# Side-chain chemistry at the interface between a minibinder and LptE

The target is LptE, a lipoprotein that helps assemble lipopolysaccharide in the outer membrane of Gram-negative bacteria. The binding site lies mainly on its β-strands, which mix polar and hydrophobic side chains, and extends to charged helical residues.

Target sequence: MKRLLVATLALGALTGLAGCSNVRPLYGSVALPGGAAPVNERMRYVDVALMEGRVGQKIRNELEFGLSHGGETPKPLYRLDIRYTDNSTPVGVEKQTNIPAGYLVTLNASYALTDIATGKTLTYGNSFANAAYDATNQRFANVRAARDAENRAATVIAQDIRTKIAVFLATHGS

The starting binder has 68 residues and three helices: SRRREIRRYARMLARYGRRFERAGSEAEGERVQRELIRRKKQFAHLGLTPEELRELERLAAEYHEAQQ

All structures and binding outcomes described here are computational predictions, not measurements. Each variant makes one edit to the incumbent, the best binder so far, and is judged against it.

## The polar strands and the area around target F128

The edit Q33→Y, in helix 2, is predicted to destabilize the complex severely. The original glutamine hydrogen-bonds to target T85 and rests against T85 and N108. With tyrosine, the binder cannot be placed reliably, perhaps because the ring is too bulky for this polar patch.

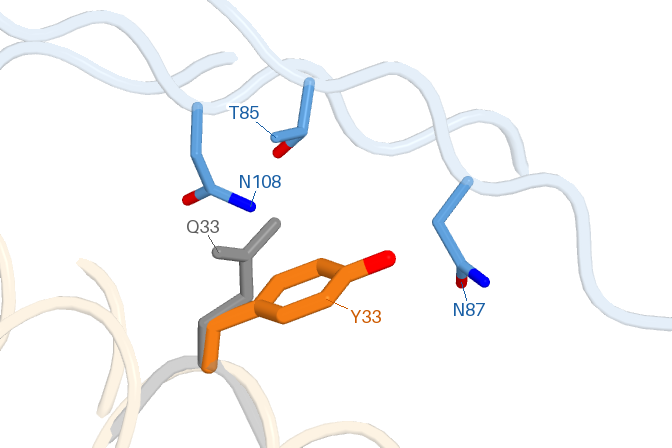
Q33→Y overlaid on the earlier pose, with the old side chain gray, the new one orange, and target T85, N87 and N108 blue. Here and below, any dashes link polar atoms that lie close in one sampled model; only those that persist from model to model count as bonds in the text.

H64→S, in helix 3, comes out ahead in the prediction and becomes the incumbent. Serine touches target F128 as histidine did, while binder K40 gains a hydrogen bond to the backbone of target N87. The smaller side chain may let the helices settle more comfortably against the strands.

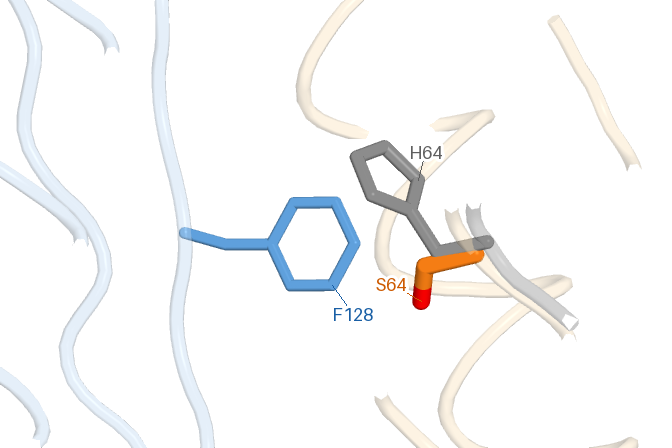
H64→S beside target F128.

For K40→D, in helix 2, the predicted effect is strongly negative. Lysine hydrogen-bonds to the target's N87, T89 and T106 side chains and its N87 and L104 backbone, and lies against T89 and L104. Aspartate yields no dependable binding arrangement, plausibly because a short carboxylate has neither lysine's reach nor its ability to donate hydrogen bonds.

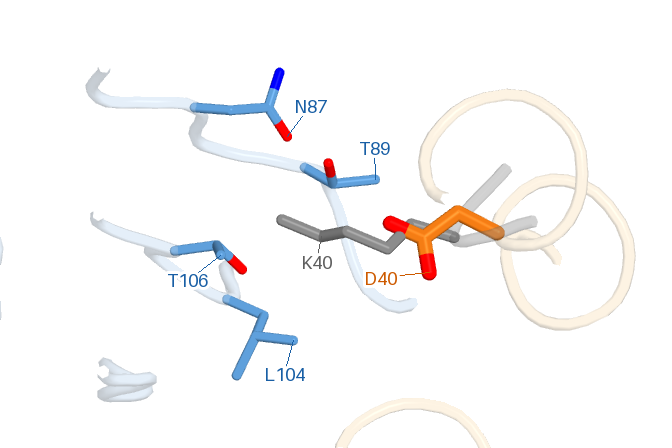
K40→D overlaid on the earlier pose, with target N87, T89, L104 and T106.

Q42→E leaves predicted binding essentially unchanged and is not retained. Although this position is also on helix 2, neither side chain engages the target consistently. A backbone hydrogen bond between binder L46 and target G92 disappears at no evident cost.

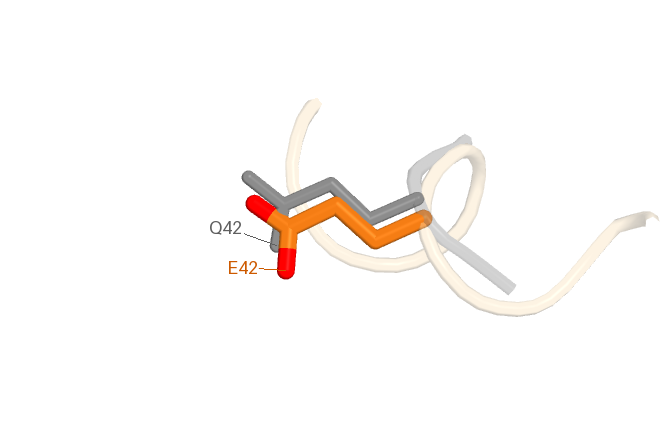
Q42→E, with no target residue near enough to draw.

## The hydrophobic patch and the periphery

Y9→F, in helix 1, is predicted to improve binding and is carried forward. Both rings sit against target V91 and L104, so removing the hydroxyl probably makes a better match to these nonpolar neighbors. The gain comes even though binder L46 loses its backbone bond to target G92 and binder L53 loses contact with target V91.

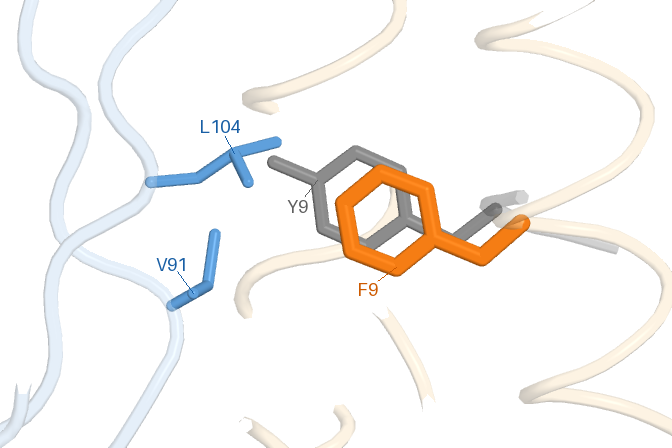
Y9→F with target V91 and L104.

Near the end of helix 3, Q67→L has a positive predicted effect and joins S64 and F9 in the incumbent. Neither glutamine nor leucine makes a lasting contact with LptE. Binder E21 newly leans against target K164, but the contacts do not explain how the edit helps. Leucine's tendency to form helices is one possibility.

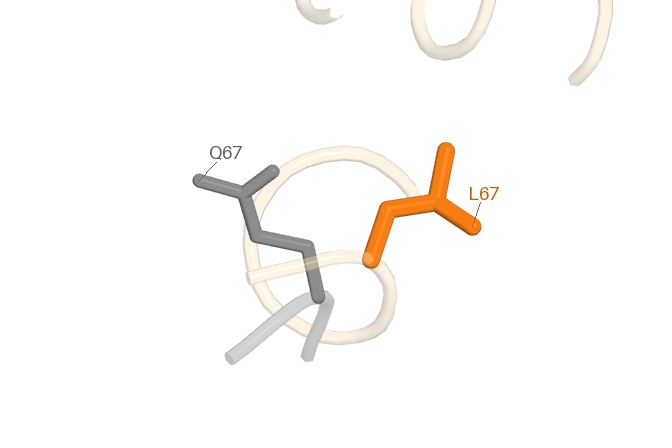
Q67→L, with no target residue within drawing range.

## Helix 1, its adjoining loop and the polar strands

R18→L, in helix 1, falls behind in the prediction. Arginine lies against target F128, whereas leucine only grazes it. Contacts from binder E21 to target K164 and from binder S64 to target F128 also lapse. Reach seems to matter more here than added hydrophobicity.

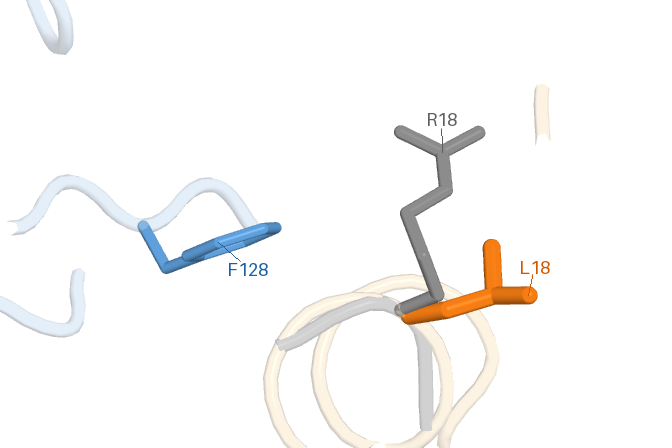
R18→L next to target F128.

The edit A23→L, in the loop after helix 1, is predicted to impair binding greatly. Both residues merely brush target N126, but binder F20 loses its packing against target A109, N126 and S127 and, along with binder L36, now meets target F128. The larger loop residue may be dislodging the nearby F20 ring from its seat.

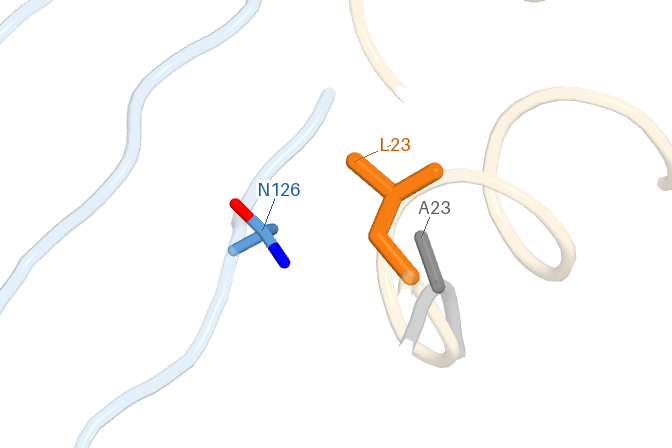
A23→L near target N126.

With E21→D, in helix 1, the variant comes out far behind in the prediction. Aspartate keeps the salt bridge to target K164 and remains near the like-charged target D160, but gives up glutamate's packing against target F128 and K164. Renewed packing between binder Q33 and target T85 does not compensate. Charge alone appears insufficient when the side chain is one methylene shorter.

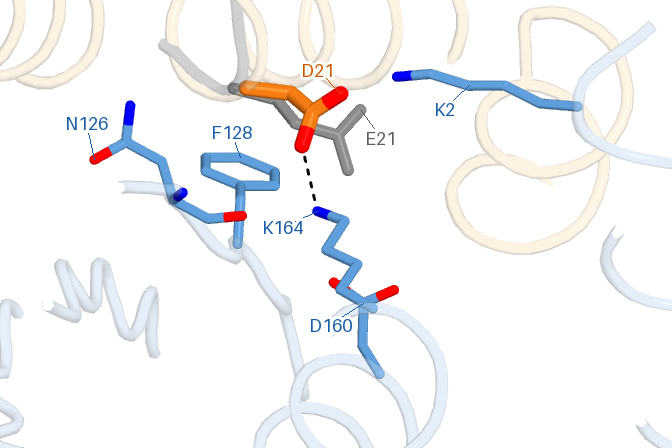
E21→D among target residues including F128, D160 and K164.

K40→S is predicted to destabilize the complex markedly. Serine makes only glancing contact with target T89 and none of lysine's hydrogen bonds to the strands, and binder E21 stops packing against target K164. A hydroxyl can donate a hydrogen bond, but this one presumably sits too far from the target.

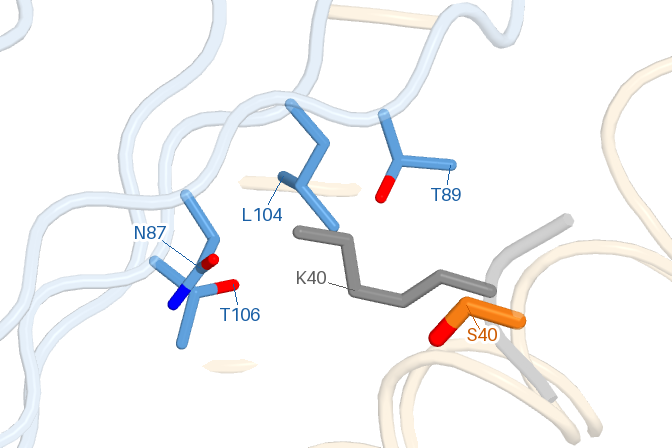
K40→S with target N87, T89, L104 and T106.

The predicted effect of K40→W is also strongly negative. The lysine network gives way to a complex with no well-defined geometry. Tryptophan is large enough to reach the strands, but its rigid ring probably cannot fit among the polar groups that surround lysine's tip.

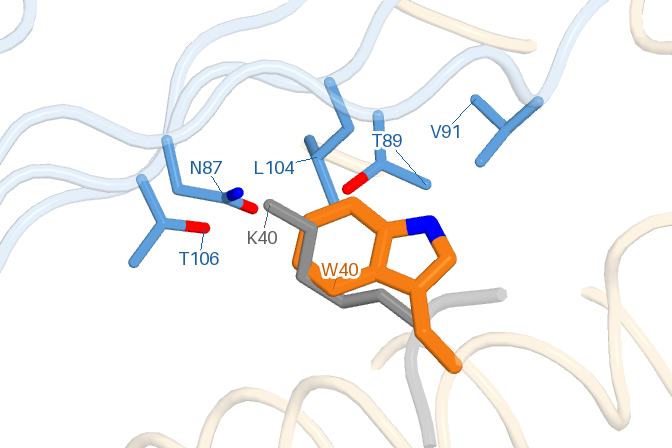
K40→W overlaid on the earlier pose, with target N87, T89, V91, L104 and T106.

K40→G finishes far behind the incumbent in the prediction. No side chain remains to meet target N87, T89, L104 or T106, and the binder's position becomes uncertain. Glycine may also loosen helix 2, although the missing contacts could be reason enough.

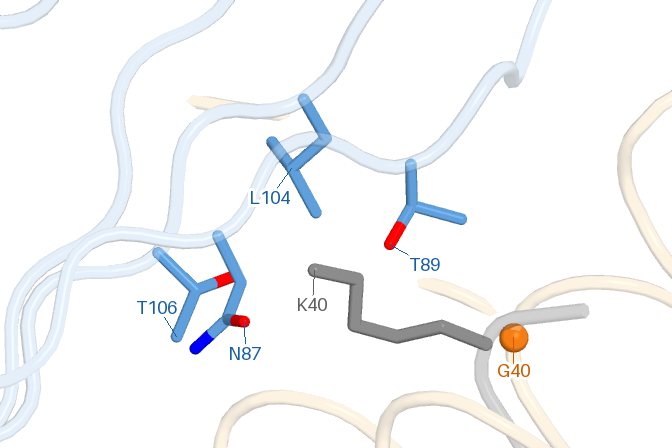
K40→G opposite target N87, T89, L104 and T106.

For Q33→N, the predicted effect is about neutral, and the incumbent keeps glutamine. Where glutamine hydrogen-bonds to target T85 and touches target N108, asparagine hydrogen-bonds to N108. Set beside the tyrosine variant, this suggests that the patch accepts a modestly sized amide, which can find a partner at either length.

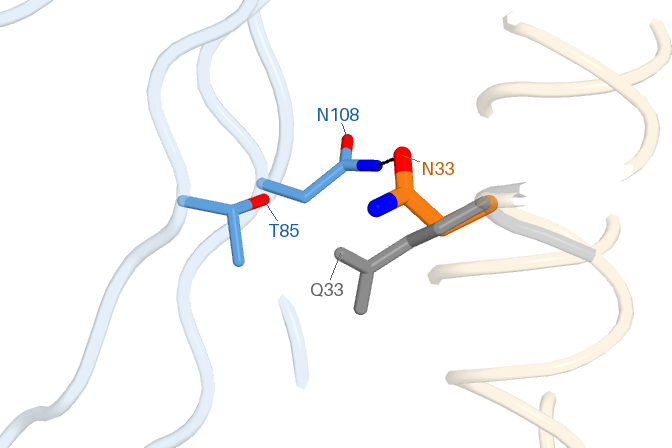
Q33→N with target T85 and N108.

K40→E is predicted to impair binding severely. Glutamate still hydrogen-bonds to target T89 and T106 and lies against T89 and L104, but the bonds to target N87 and the L104 backbone are gone. Binder E21, L48 and S64 also lose packing contacts, while binder L36 gains one with target F128. Taken together, the edits at this position suggest a need for both a long, flexible chain and a positive tip that donates hydrogen bonds.

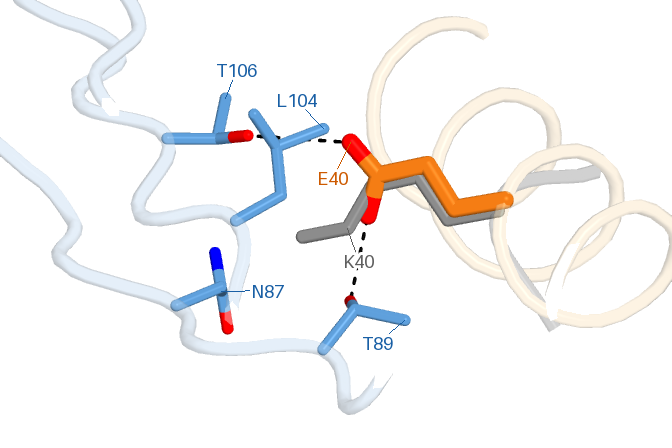
K40→E among target N87, T89, L104 and T106.

Back in the loop, A23→F has a large negative effect in the prediction. Alanine's faint contact with target N126 vanishes, the ring finds no consistent partner, and binder E21 no longer rests against target K164. As with leucine, extra bulk earns no new contact at this position and may disturb the neighboring helix.

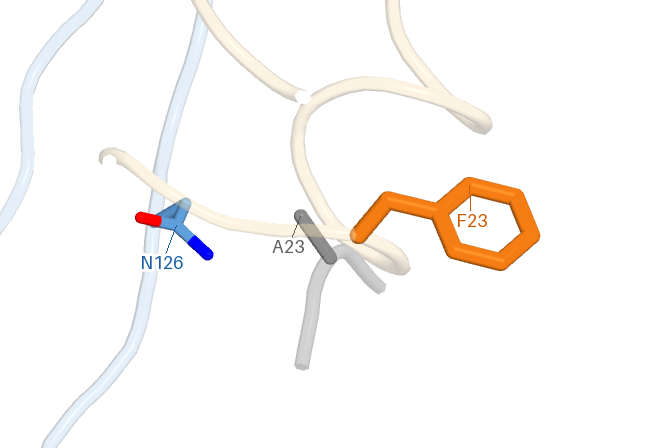
A23→F near target N126.

G17→R, in helix 1, is predicted to destabilize the complex greatly. Arginine makes fuller contact with target F128 than glycine does, but binder E21 loses its packing against target F128 and K164, as does binder K40 against target L104. Binder L36 also comes into contact with target F128. Glycine probably permits a close approach that a large side chain obstructs.

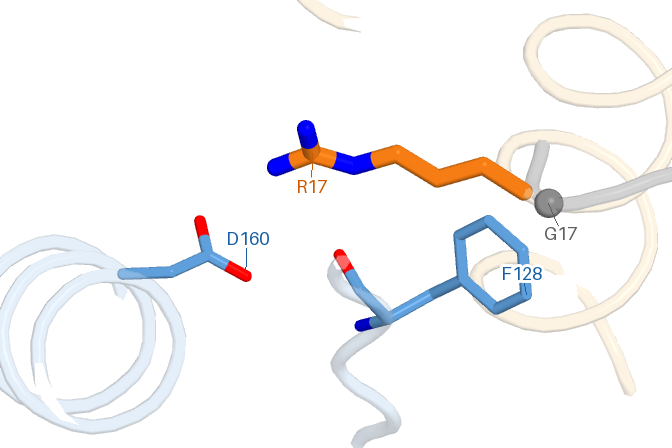
G17→R with target F128 and D160.

The E21→Q variant comes out behind in the prediction. Glutamine preserves contact with target F128 and removes the like-charge pairing with target D160, but forfeits both the salt bridge and the packing with target K164. The penalty is smaller than for aspartate, suggesting that length and charge both contribute and that shortening costs more.

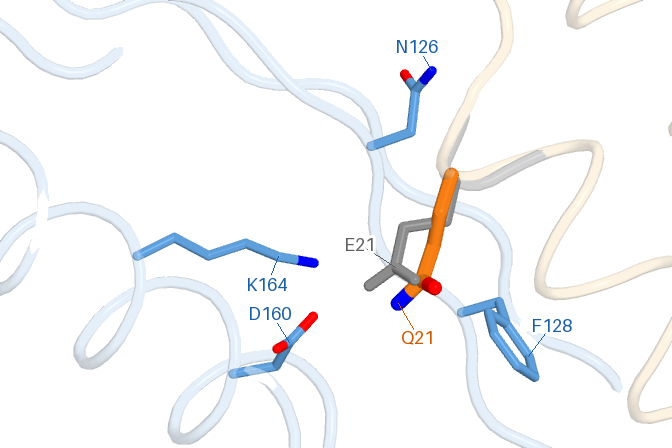
E21→Q with target N126, F128, D160 and K164.

## Helix 3 against the strands

L53→I is predicted to impair binding sharply. Leucine contacts target G102, A132 and D134, while isoleucine keeps G102 and A132 but exchanges D134 for target V91. Binder R54 gains a salt bridge with target D134, and binder E21 loses its packing against target K164. These exchanges do not clearly explain so large a penalty, though branching nearer the backbone may alter how the helix sits.

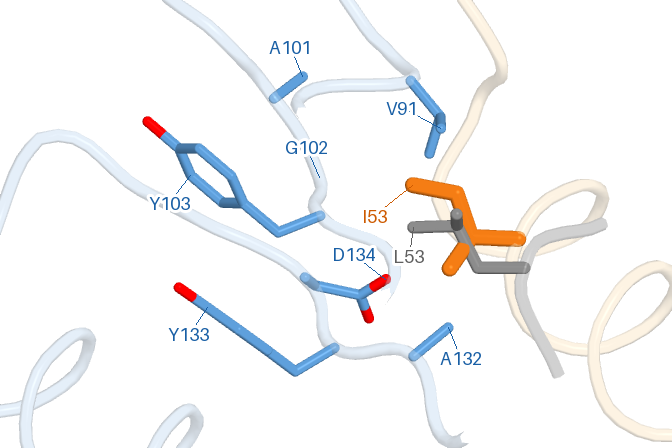
L53→I among target residues including V91, G102, A132 and D134.

## What LptE asks of a binder

The best design combines H64→S, Y9→F and Q67→L. It comes out far ahead of the starting binder in the prediction, and its interface is modelled with confidence.

Final sequence: SRRREIRRFARMLARYGRRFERAGSEAEGERVQRELIRRKKQFAHLGLTPEELRELERLAAEYSEALQ

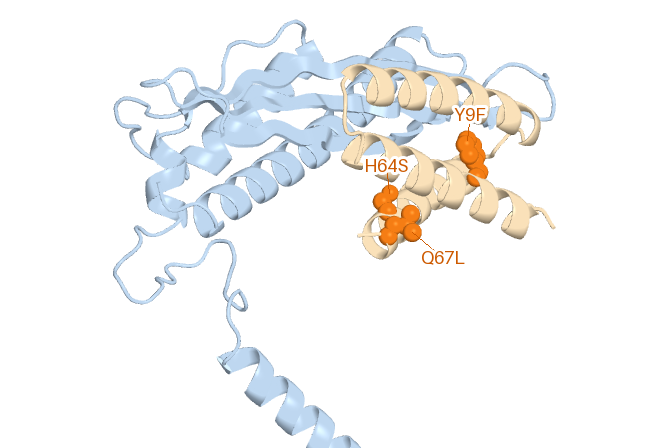
The final complex, with the target pale blue, the binder pale orange, and side chains that differ from the start as orange spheres.

The predictions favor lysine at binder position 40, where it links target N87, T89, T106 and the L104 backbone. Acidic, small and aromatic replacements all fare far worse. They also favor glutamate at position 21, long enough to lie against target F128 while pairing with target K164. Position 33 accepts glutamine or asparagine but not tyrosine.

Around these polar contacts, the predictions prefer binder F9 to tyrosine against target V91 and L104, binder R18 to leucine against target F128, and binder L53 to isoleucine near target A132. Serine is favored over histidine at position 64, and leucine over glutamine at position 67, outside the direct contacts. The modelled interface also includes binder F20 against the strands and salt bridges from binder E26 and E57 to target R83 and R152, respectively, although no variant tests these positions.

Finally, the predictions argue against adding bulk at binder G17 and A23. Both hardly touch LptE, yet enlarging them costs contacts elsewhere, so their value probably lies in leaving room for their neighbors.